# Side-chain edits in a minibinder against SsrA-binding protein

The binder covers a patch of bacterial SsrA-binding protein where several β-strands are bordered by loops and short stretches of helix. The surface combines exposed hydrophobic side chains with polar and charged ones.

The target sequence is: MHGKLLAKNKQVFAEYEILDTFEAGMKLTGPEVKSVKSGQIKLLGSFASLNPSNGLLRLTGAHISPYKPAAGAQMNYDPTRPRVLLMNKKEITSLIGKLKEKRLSLVPLSIYSKSGIIKVELGLVRGKKQYEKREQLKKRDIERDIGRRLKS

The starting design, a 92-residue helical minibinder, is: DDEDDDEDLAEMRRLANEMREAIEEGNVDEIEEKMAKLIRIAYESDSVSSELKNAVFELFFEFQQYFLQGLDEDEADEVFEAIERVLEIIDQ

The predicted pose of the binder on its target:
């Protein structure tokens, strides 16, 4: 990470295996940029979702506090509204393929400012409970395969 | 008043039930909203055990697979099972 750290999602590291990391931009309003640059963003509970139909990548559940000097301009502001994430097409295409594999997801690890531009560090992660669940599903599939023959 | 432990767990119970209803109705936006709120409470609340946090994360990964697999009925069963585990832990 090459920039000023603005927020870190510390608890992600305790709950997930991090397989890879990516940098994304984030589409924000002017007041939201000011809030984020002052550290008024919370990543706890947030995740990135990728719509496989159109490649739209969004950050859901991140909390950006309203910017107090612009409070009137932010009437009806939803601090947890989904935000569009910006990533190049090659990486999005790769992520679509990877996320179709079971037990993988994207979560924000940190927010930082890089030359005045807000960036999100995304982690491609695997959940520990999901690994155990997948092993259970494998066992059930093997038991059923006697009647269905595996085909290539 | 106080931020009562029972209030956080009651909200999680409500969100989990609403998530189940949203899945049954096919309301994708509501499913995402409820999932995000469940995760946030699980980490912000002092009354949420490690066991409950783990159950919420299991639900999160099942929900993600359900979503990415195009709302597959087999994956819906796994999501419903994960929701029931969250509710069972809340009621302990």
């Amino acid at each position: 990470m090459h920039g000023k750290l603005l927020a870190k999602n510390k608890q992600v590291f305790a709950e997930y295996e991090i397989l890879d990391t990516f940098e994304a931009g984030m589409k924000l309003t002017g007041p939201e940029v000011k809030s984020v640059k002052s550290g008024q963003i919370k990543l706890l509970g947030s995740f990135a979702s990728l719509n496989p139909s159109n490649g739209l990548l969004r950050l859901t559940g991140a909390h950006i506090s309203p910017y107090k000097p612009a409070a009137g301009a932010q009437m009806n502001y939803d601090p947890t509204r989904p935000r569009v994430l910006l990533m190049n097409k090659k990486e999005i295409t790769s992520l679509i393929g990877k996320l179709k594999e079971k037990r993988l997801s994207l979560v924000p690890l940190s927010i930082y400012s890089k030359s005045g531009i807000i960036k999100v560090e995304l982690g491609l992660v695997r959940g520990k409970k999901q690994y155990e669940k997948r092993e259970q599903l494998k066992k059930r599939d093997i038991e059923r395969d006697i009647g269905r023959r595996l085909k290539s | 008043d106080d931020e009562d432990d029972d209030e956080d767990l009651a909200e999680m119970r409500r969100l989990a039930n609403e998530m189940r209803e949203a899945i049954e109705e096919g309301n994708v936006d509501e499913i995402e909203e409820k999932m995000a709120k469940l995760i946030r409470i699980a980490y912000e609340s002092d009354s949420v055990s490690s066991e409950l946090k783990n159950a919420v994360f299991e639900l999160f990964f099942e929900f993600q697979q359900y979503f990415l697999q195009g709302l597959d009925e087999d994956e819906a069963d796994e999501v419903f099972e994960a929701i029931e585990r969250v509710l069972e832990i809340i009621d302990q």

Every structure and binding outcome below comes from computational prediction, and none has been measured.

Initially, the binder's helix 2 lies along target Leu44, Gly45 and Phe47, while helix 3 reaches from target Glu15 and Tyr16 across Phe47 to Arg103 and Ser105. Each mutant is compared with the parent, the best design up to that point, and its edits are kept only if it improves on that design.

## E62H and F63D

The E62H/F63D mutant is predicted to match the parent's binding strength. In helix 3, binder Glu62 forms a salt bridge with target Arg103 and Phe63 rests against target Phe47; neither replacement keeps a steady contact. Binder Glu32 loses its bridge to target Arg58, but it and Gln64 now meet Phe47, which may compensate.

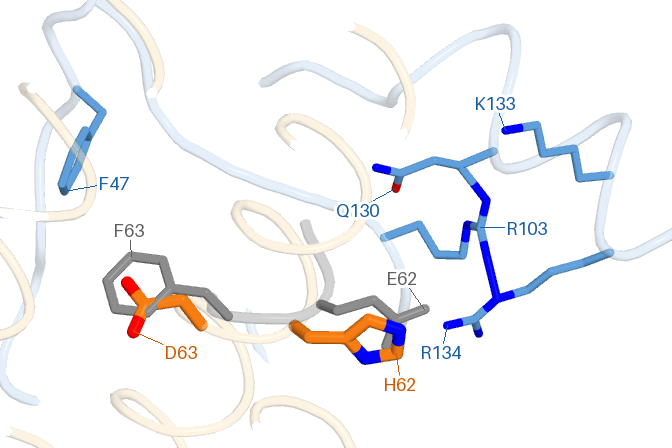
E62H and F63D near target Phe47 and Arg103, with old side chains in gray, new ones in orange and target residues in blue. Throughout, dashed lines are the polar contacts of just the one model drawn; some don't hold up in repeat predictions, and the text doesn't count them.

## F61E and L71G

Under F61E and L71G, predicted affinity holds steady. Binder Phe61 lies against target Tyr16, Arg103, Ser105, Gly127 and Gln130, whereas glutamate engages none of them. Loop position 71 makes no lasting contact in either form. Despite its many neighbours, the ring at 61 appears dispensable.

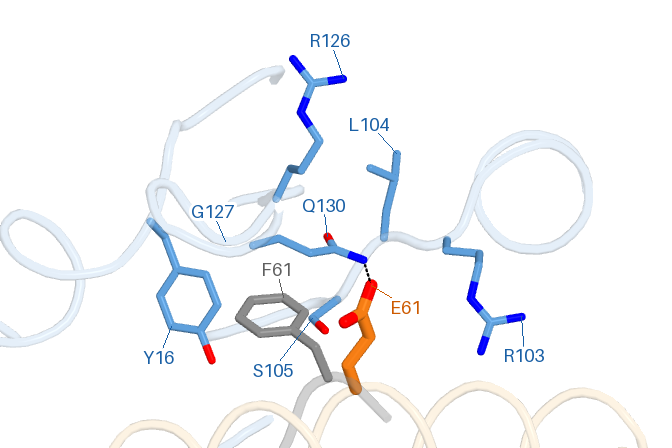
F61E beside target Tyr16, Arg103 and Ser105.

## A36H and E62Y

With A36H and E62Y, modelled association is less favorable than the parent's, and no reliable pose emerges. Binder Ala36, in helix 2, lightly touches target Gly45, Phe47, Thr60 and Gly61, so histidine may be too bulky there. Tyr62 cannot form the salt bridge to target Arg103, but that loss was tolerated with His62. Crowding at 36 is plausible, though unproven.

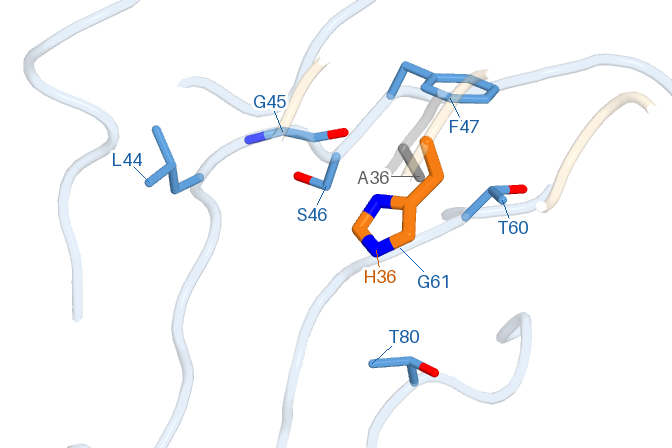
A36H facing target Gly45, Phe47, Thr60 and Gly61.

## F61L and E78D

The F61L/E78D mutant matches the parent in predicted binding. Binder Leu61 only grazes target Tyr16, Arg103 and Ser105, where the larger ring fitted closely. Position 78, in helix 4, has no stable target contact with either acid.

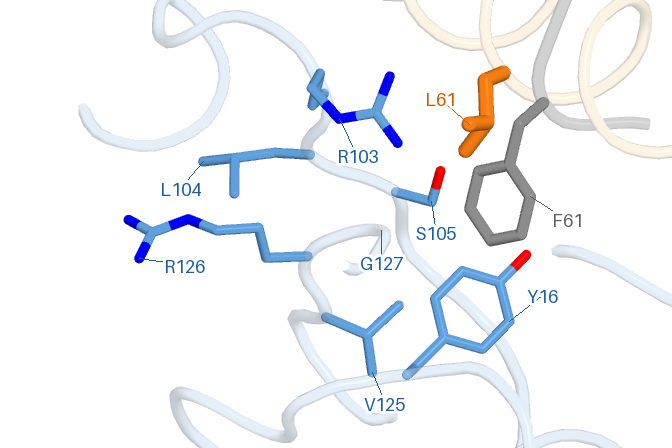
F61L near target Tyr16, Arg103 and Ser105.

## F61L

Carrying F61L alone, the binder is expected to attach about as firmly as the parent. Leucine brushes target Arg103, Ser105 and Gly127, while binder Phe57 leaves target Glu15 and the Glu62 salt bridge lapses. This single edit shows that the model does not require an aromatic ring at 61.

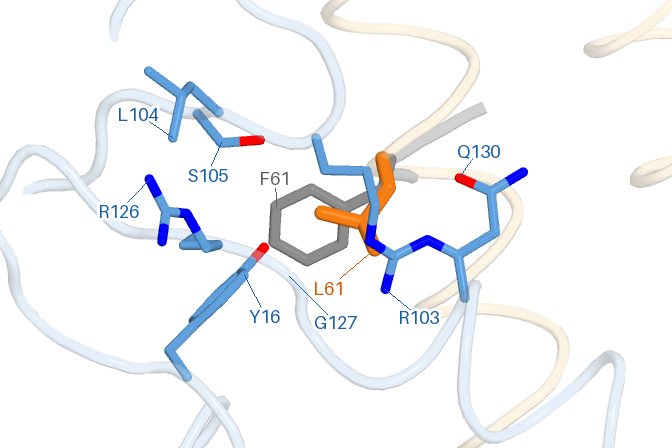
F61L with target Arg103, Ser105 and Gly127.

## N54Y and E58Y

N54Y and E58Y together are predicted to loosen binding. In helix 3, binder Asn54 has no steady partner and Glu58 skims target Gln130 and Lys133. Both tyrosines lie against Lys133, and Tyr54 also reaches target Lys129, but binder Glu62 loses its bridge. Removing an acid beside these lysines may cost more than the rings return.

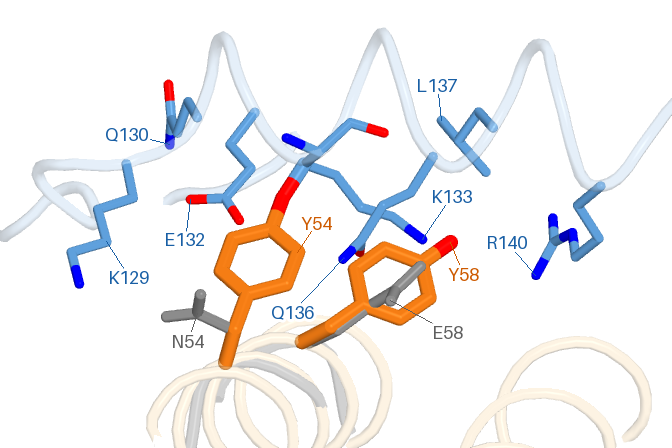
N54Y and E58Y near target Lys129 and Lys133, with the old binder laid onto the new pose.

## R40Y and F60M

The R40Y/F60M mutant loses predicted strength against the parent. In helix 2, binder Tyr40 settles against target His63 and Thr80, which arginine only skirted. In helix 3, Phe60 spans target Phe47, Ser105 and Val107, whereas methionine retains only Phe47. A flexible chain may cover this strand surface less well than a ring, although either edit could be responsible.

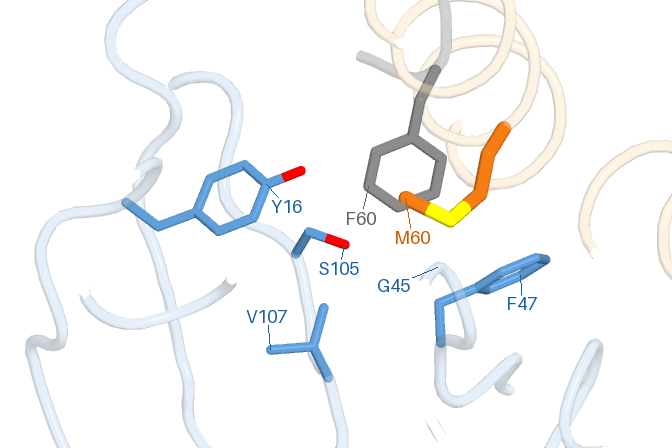
F60M over target Phe47, Ser105 and Val107.

## A36I and Y43M

Under A36I and Y43M, computed affinity falls. Binder Ile36 presses on target Phe47, Thr60 and Gly61, which alanine touched lightly. Further along helix 2, Met43 keeps the tyrosine's contacts with target Gln11 and Leu44 but loses Glu15. Added bulk at 36 again accompanies a decline, though the missing ring at 43 could equally explain it.

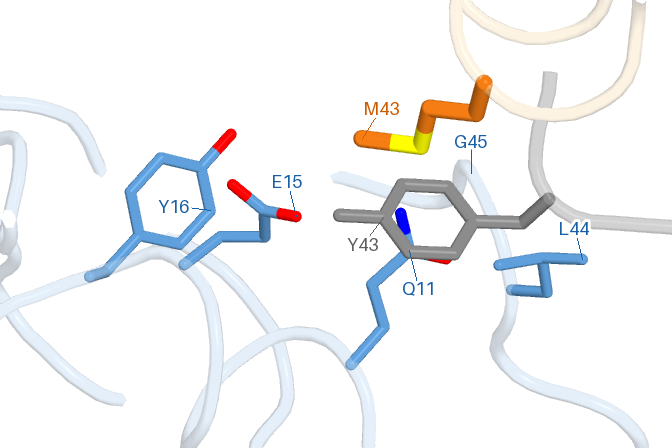
Y43M among target Gln11, Glu15 and Leu44.

## E58D

For the E58D binder, predicted association is on par with the parent's. The shorter acid still grazes target Gln130 but no longer reaches Lys133. With the charge preserved, side-chain length seems to matter little at this marginal position.

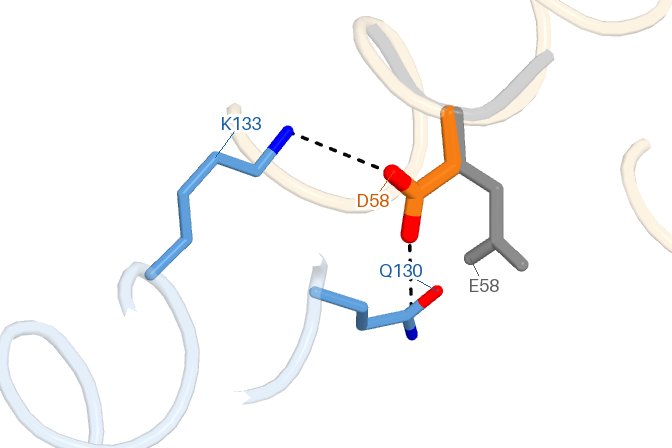
E58D near target Gln130 and Lys133, with the old binder laid onto the new pose.

## I39V and R40H

The I39V/R40H mutant underperforms the parent in predicted binding. Binder Ile39 covers target Gly45 and Phe47, while valine, one carbon smaller, reaches only Gly45. His40 gives up the arginine's light contacts and most of its positive charge. Both edits withdraw helix 2 side chains from the target, which may account for the decline.

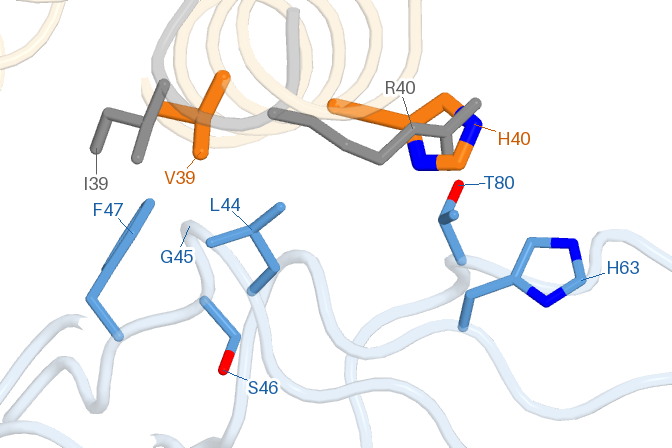
I39V and R40H near target Leu44, Gly45 and Phe47.

## R40K

Carrying R40K, the binder is predicted to attach more firmly. Binder Arg40 only skims target Leu44, Gly45, His63 and Thr80, whereas lysine lies properly against Leu44. Its slender chain may suit that hydrophobic neighbour better while preserving the charge. Binder Glu32 also gains contact with target Phe47, although Ile39 loses it. This mutant becomes the parent.

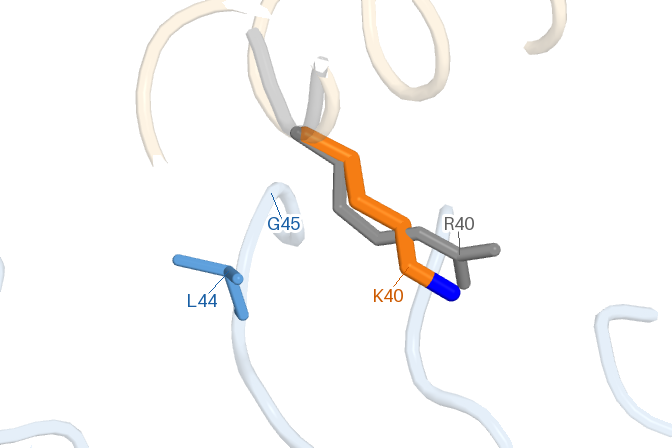
R40K beside target Leu44 and Gly45, with the old binder laid onto the new pose.

## E51D and F67W

E51D and F67W leave the binder holding less tightly in the model. In helix 3, position 51 has no steady target contact before or after. Binder Phe67 rests on target Ser49, while tryptophan instead donates a hydrogen bond to the backbone of target Leu50 and meets Asn51. These gains do not explain the decline, but evidently an added hydrogen bond is no guarantee of improvement.

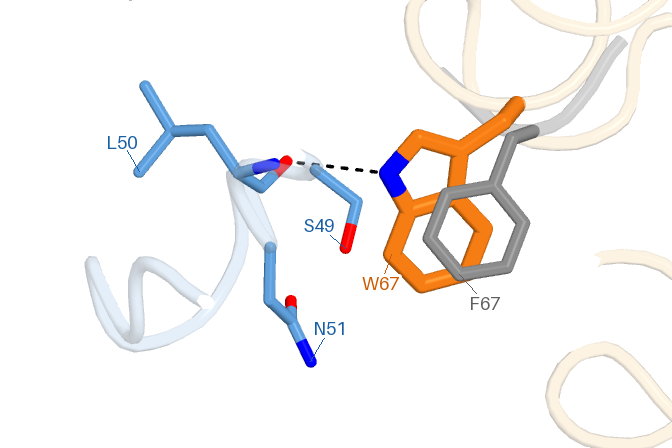
F67W alongside target Ser49, Leu50 and Asn51.

## E33R and F61H

The E33R/F61H mutant gains predicted strength over the parent. In helix 2, binder Arg33 loses the glutamate's faint contact with target Thr60. His61 keeps only target Arg103 from the phenylalanine's broad footprint. Elsewhere, binder Gln64 trades a hydrogen bond to target Ser105 for one to the Leu106 backbone, Val28 meets target Pro52, and Ile39 regains Phe47.

The benefit may lie in this reseating, since removing the phenylalanine was neutral with leucine or glutamate. Neither edit can be credited alone, and both pass into the parent.

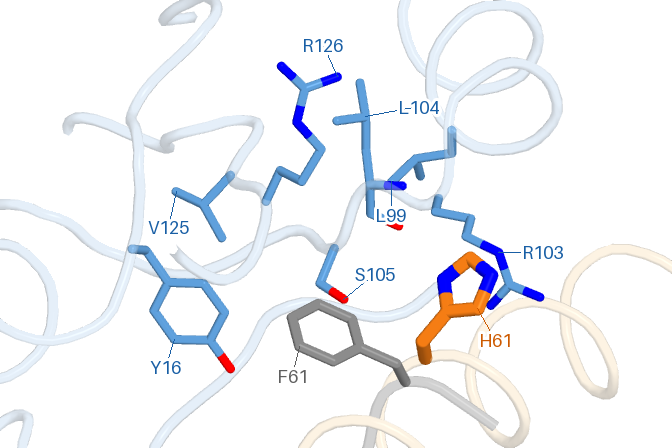
F61H near target Tyr16, Arg103 and Ser105.

## I39F and F60L

Under I39F and F60L, modelled affinity is about unchanged. Binder Leu60 keeps target Phe47 and Ser105 but loses Val107. Phe39 picks up Val107 and Ser46, retaining Gly45 while leaving Phe47, and binder Tyr43 gains a hydrogen bond to target Tyr16. The larger side chain may fill space that the smaller one vacates, a compensation that Met60 lacked.

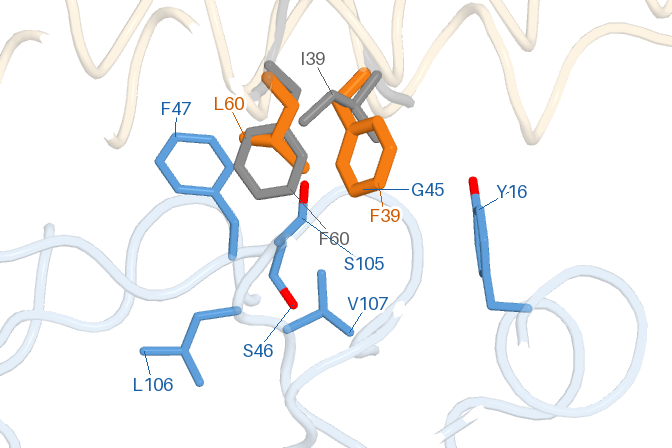
F60L and I39F around target Gly45, Phe47 and Val107.

## F67V

With F67V, predicted association is level with the parent's. Binder Phe67 now rests on target Pro52, and valine only brushes Leu50 and Pro52. Binder Val28 and Leu71 also leave the proline, while Glu32 gains a hydrogen bond to target Thr60. Close packing on this loop seems optional, or is offset by the new bond.

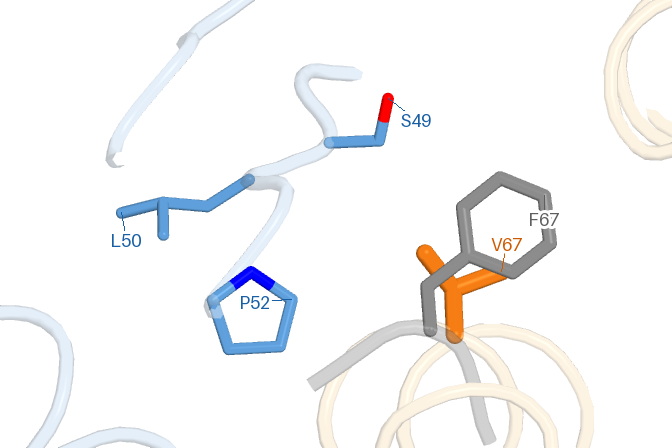
F67V near target Leu50 and Pro52.

## E18Q and S50R

The E18Q/S50R mutant outperforms the parent in predicted binding. Position 18, in helix 1, has no steady target contact in either form. In helix 3, binder Ser50 likewise has none, but the long, positively charged arginine forms a salt bridge with target Glu15. That bridge is the likelier cause, though E18Q also reduces the binder's negative charge and is not tested separately. Both edits are kept.

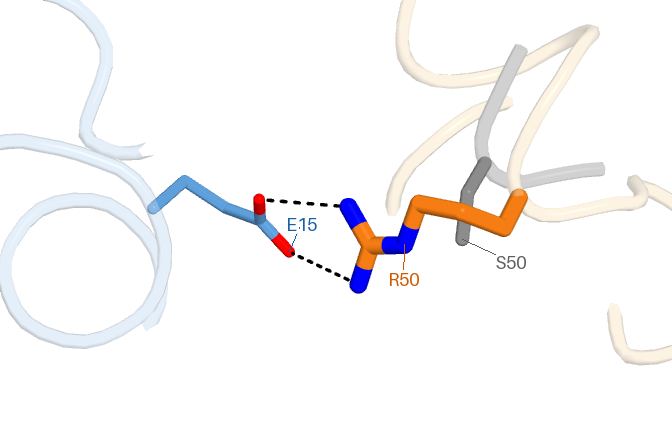
S50R and target Glu15.

## The resulting design

The best design overall carries E18Q, E33R, R40K, S50R and F61H. It is predicted to bind far better than the starting design, with a confidently modelled interface.

Its sequence is: DDEDDDEDLAEMRRLANQMREAIEEGNVDEIERKMAKLIKIAYESDSVSRELKNAVFELFHEFQQYFLQGLDEDEADEVFEAIERVLEIIDQ

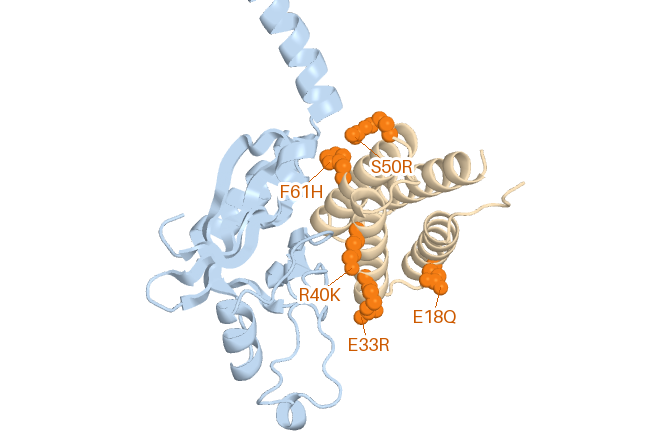
The whole final complex, with the target in pale blue, the binder in pale orange and the side chains that differ from the start as orange spheres.

## What the predictions favor on this surface

The interface centres on target Phe47, which is surrounded by binder Met35, Ala36, Ile39, Phe60 and Phe63. The predictions favor substantial hydrophobic side chains at 39 and 60, a small one at 36, and tyrosine at 43 against target Gln11, Glu15 and Leu44. These preferences are inferred from paired edits. Lysine at 40 is the only improvement isolated by a single edit, although its contact with Leu44 does not persist in the final model.

Around this centre, the favored design uses complementary charges and hydrogen bonds. Binder Arg50 pairs with target Glu15, and Asp29 and Glu32 pair with target Arg58. Binder Gln64 bonds to the target backbone at Ala48 and Leu106, and His61 does so at Arg103. The Glu62 salt bridge and the phenylalanines at 61, 63 and 67 can each be given up without a predicted penalty in at least one mutant.

The combinations to avoid are those that enlarge position 36, shrink 39 or 60 without compensation, place tyrosine or histidine at 40, or add large aromatics at peripheral positions 54, 58 and 67. On this target, the predictions favor a well-fitted hydrophobic centre with a matching polar rim over extra bulk at the edges.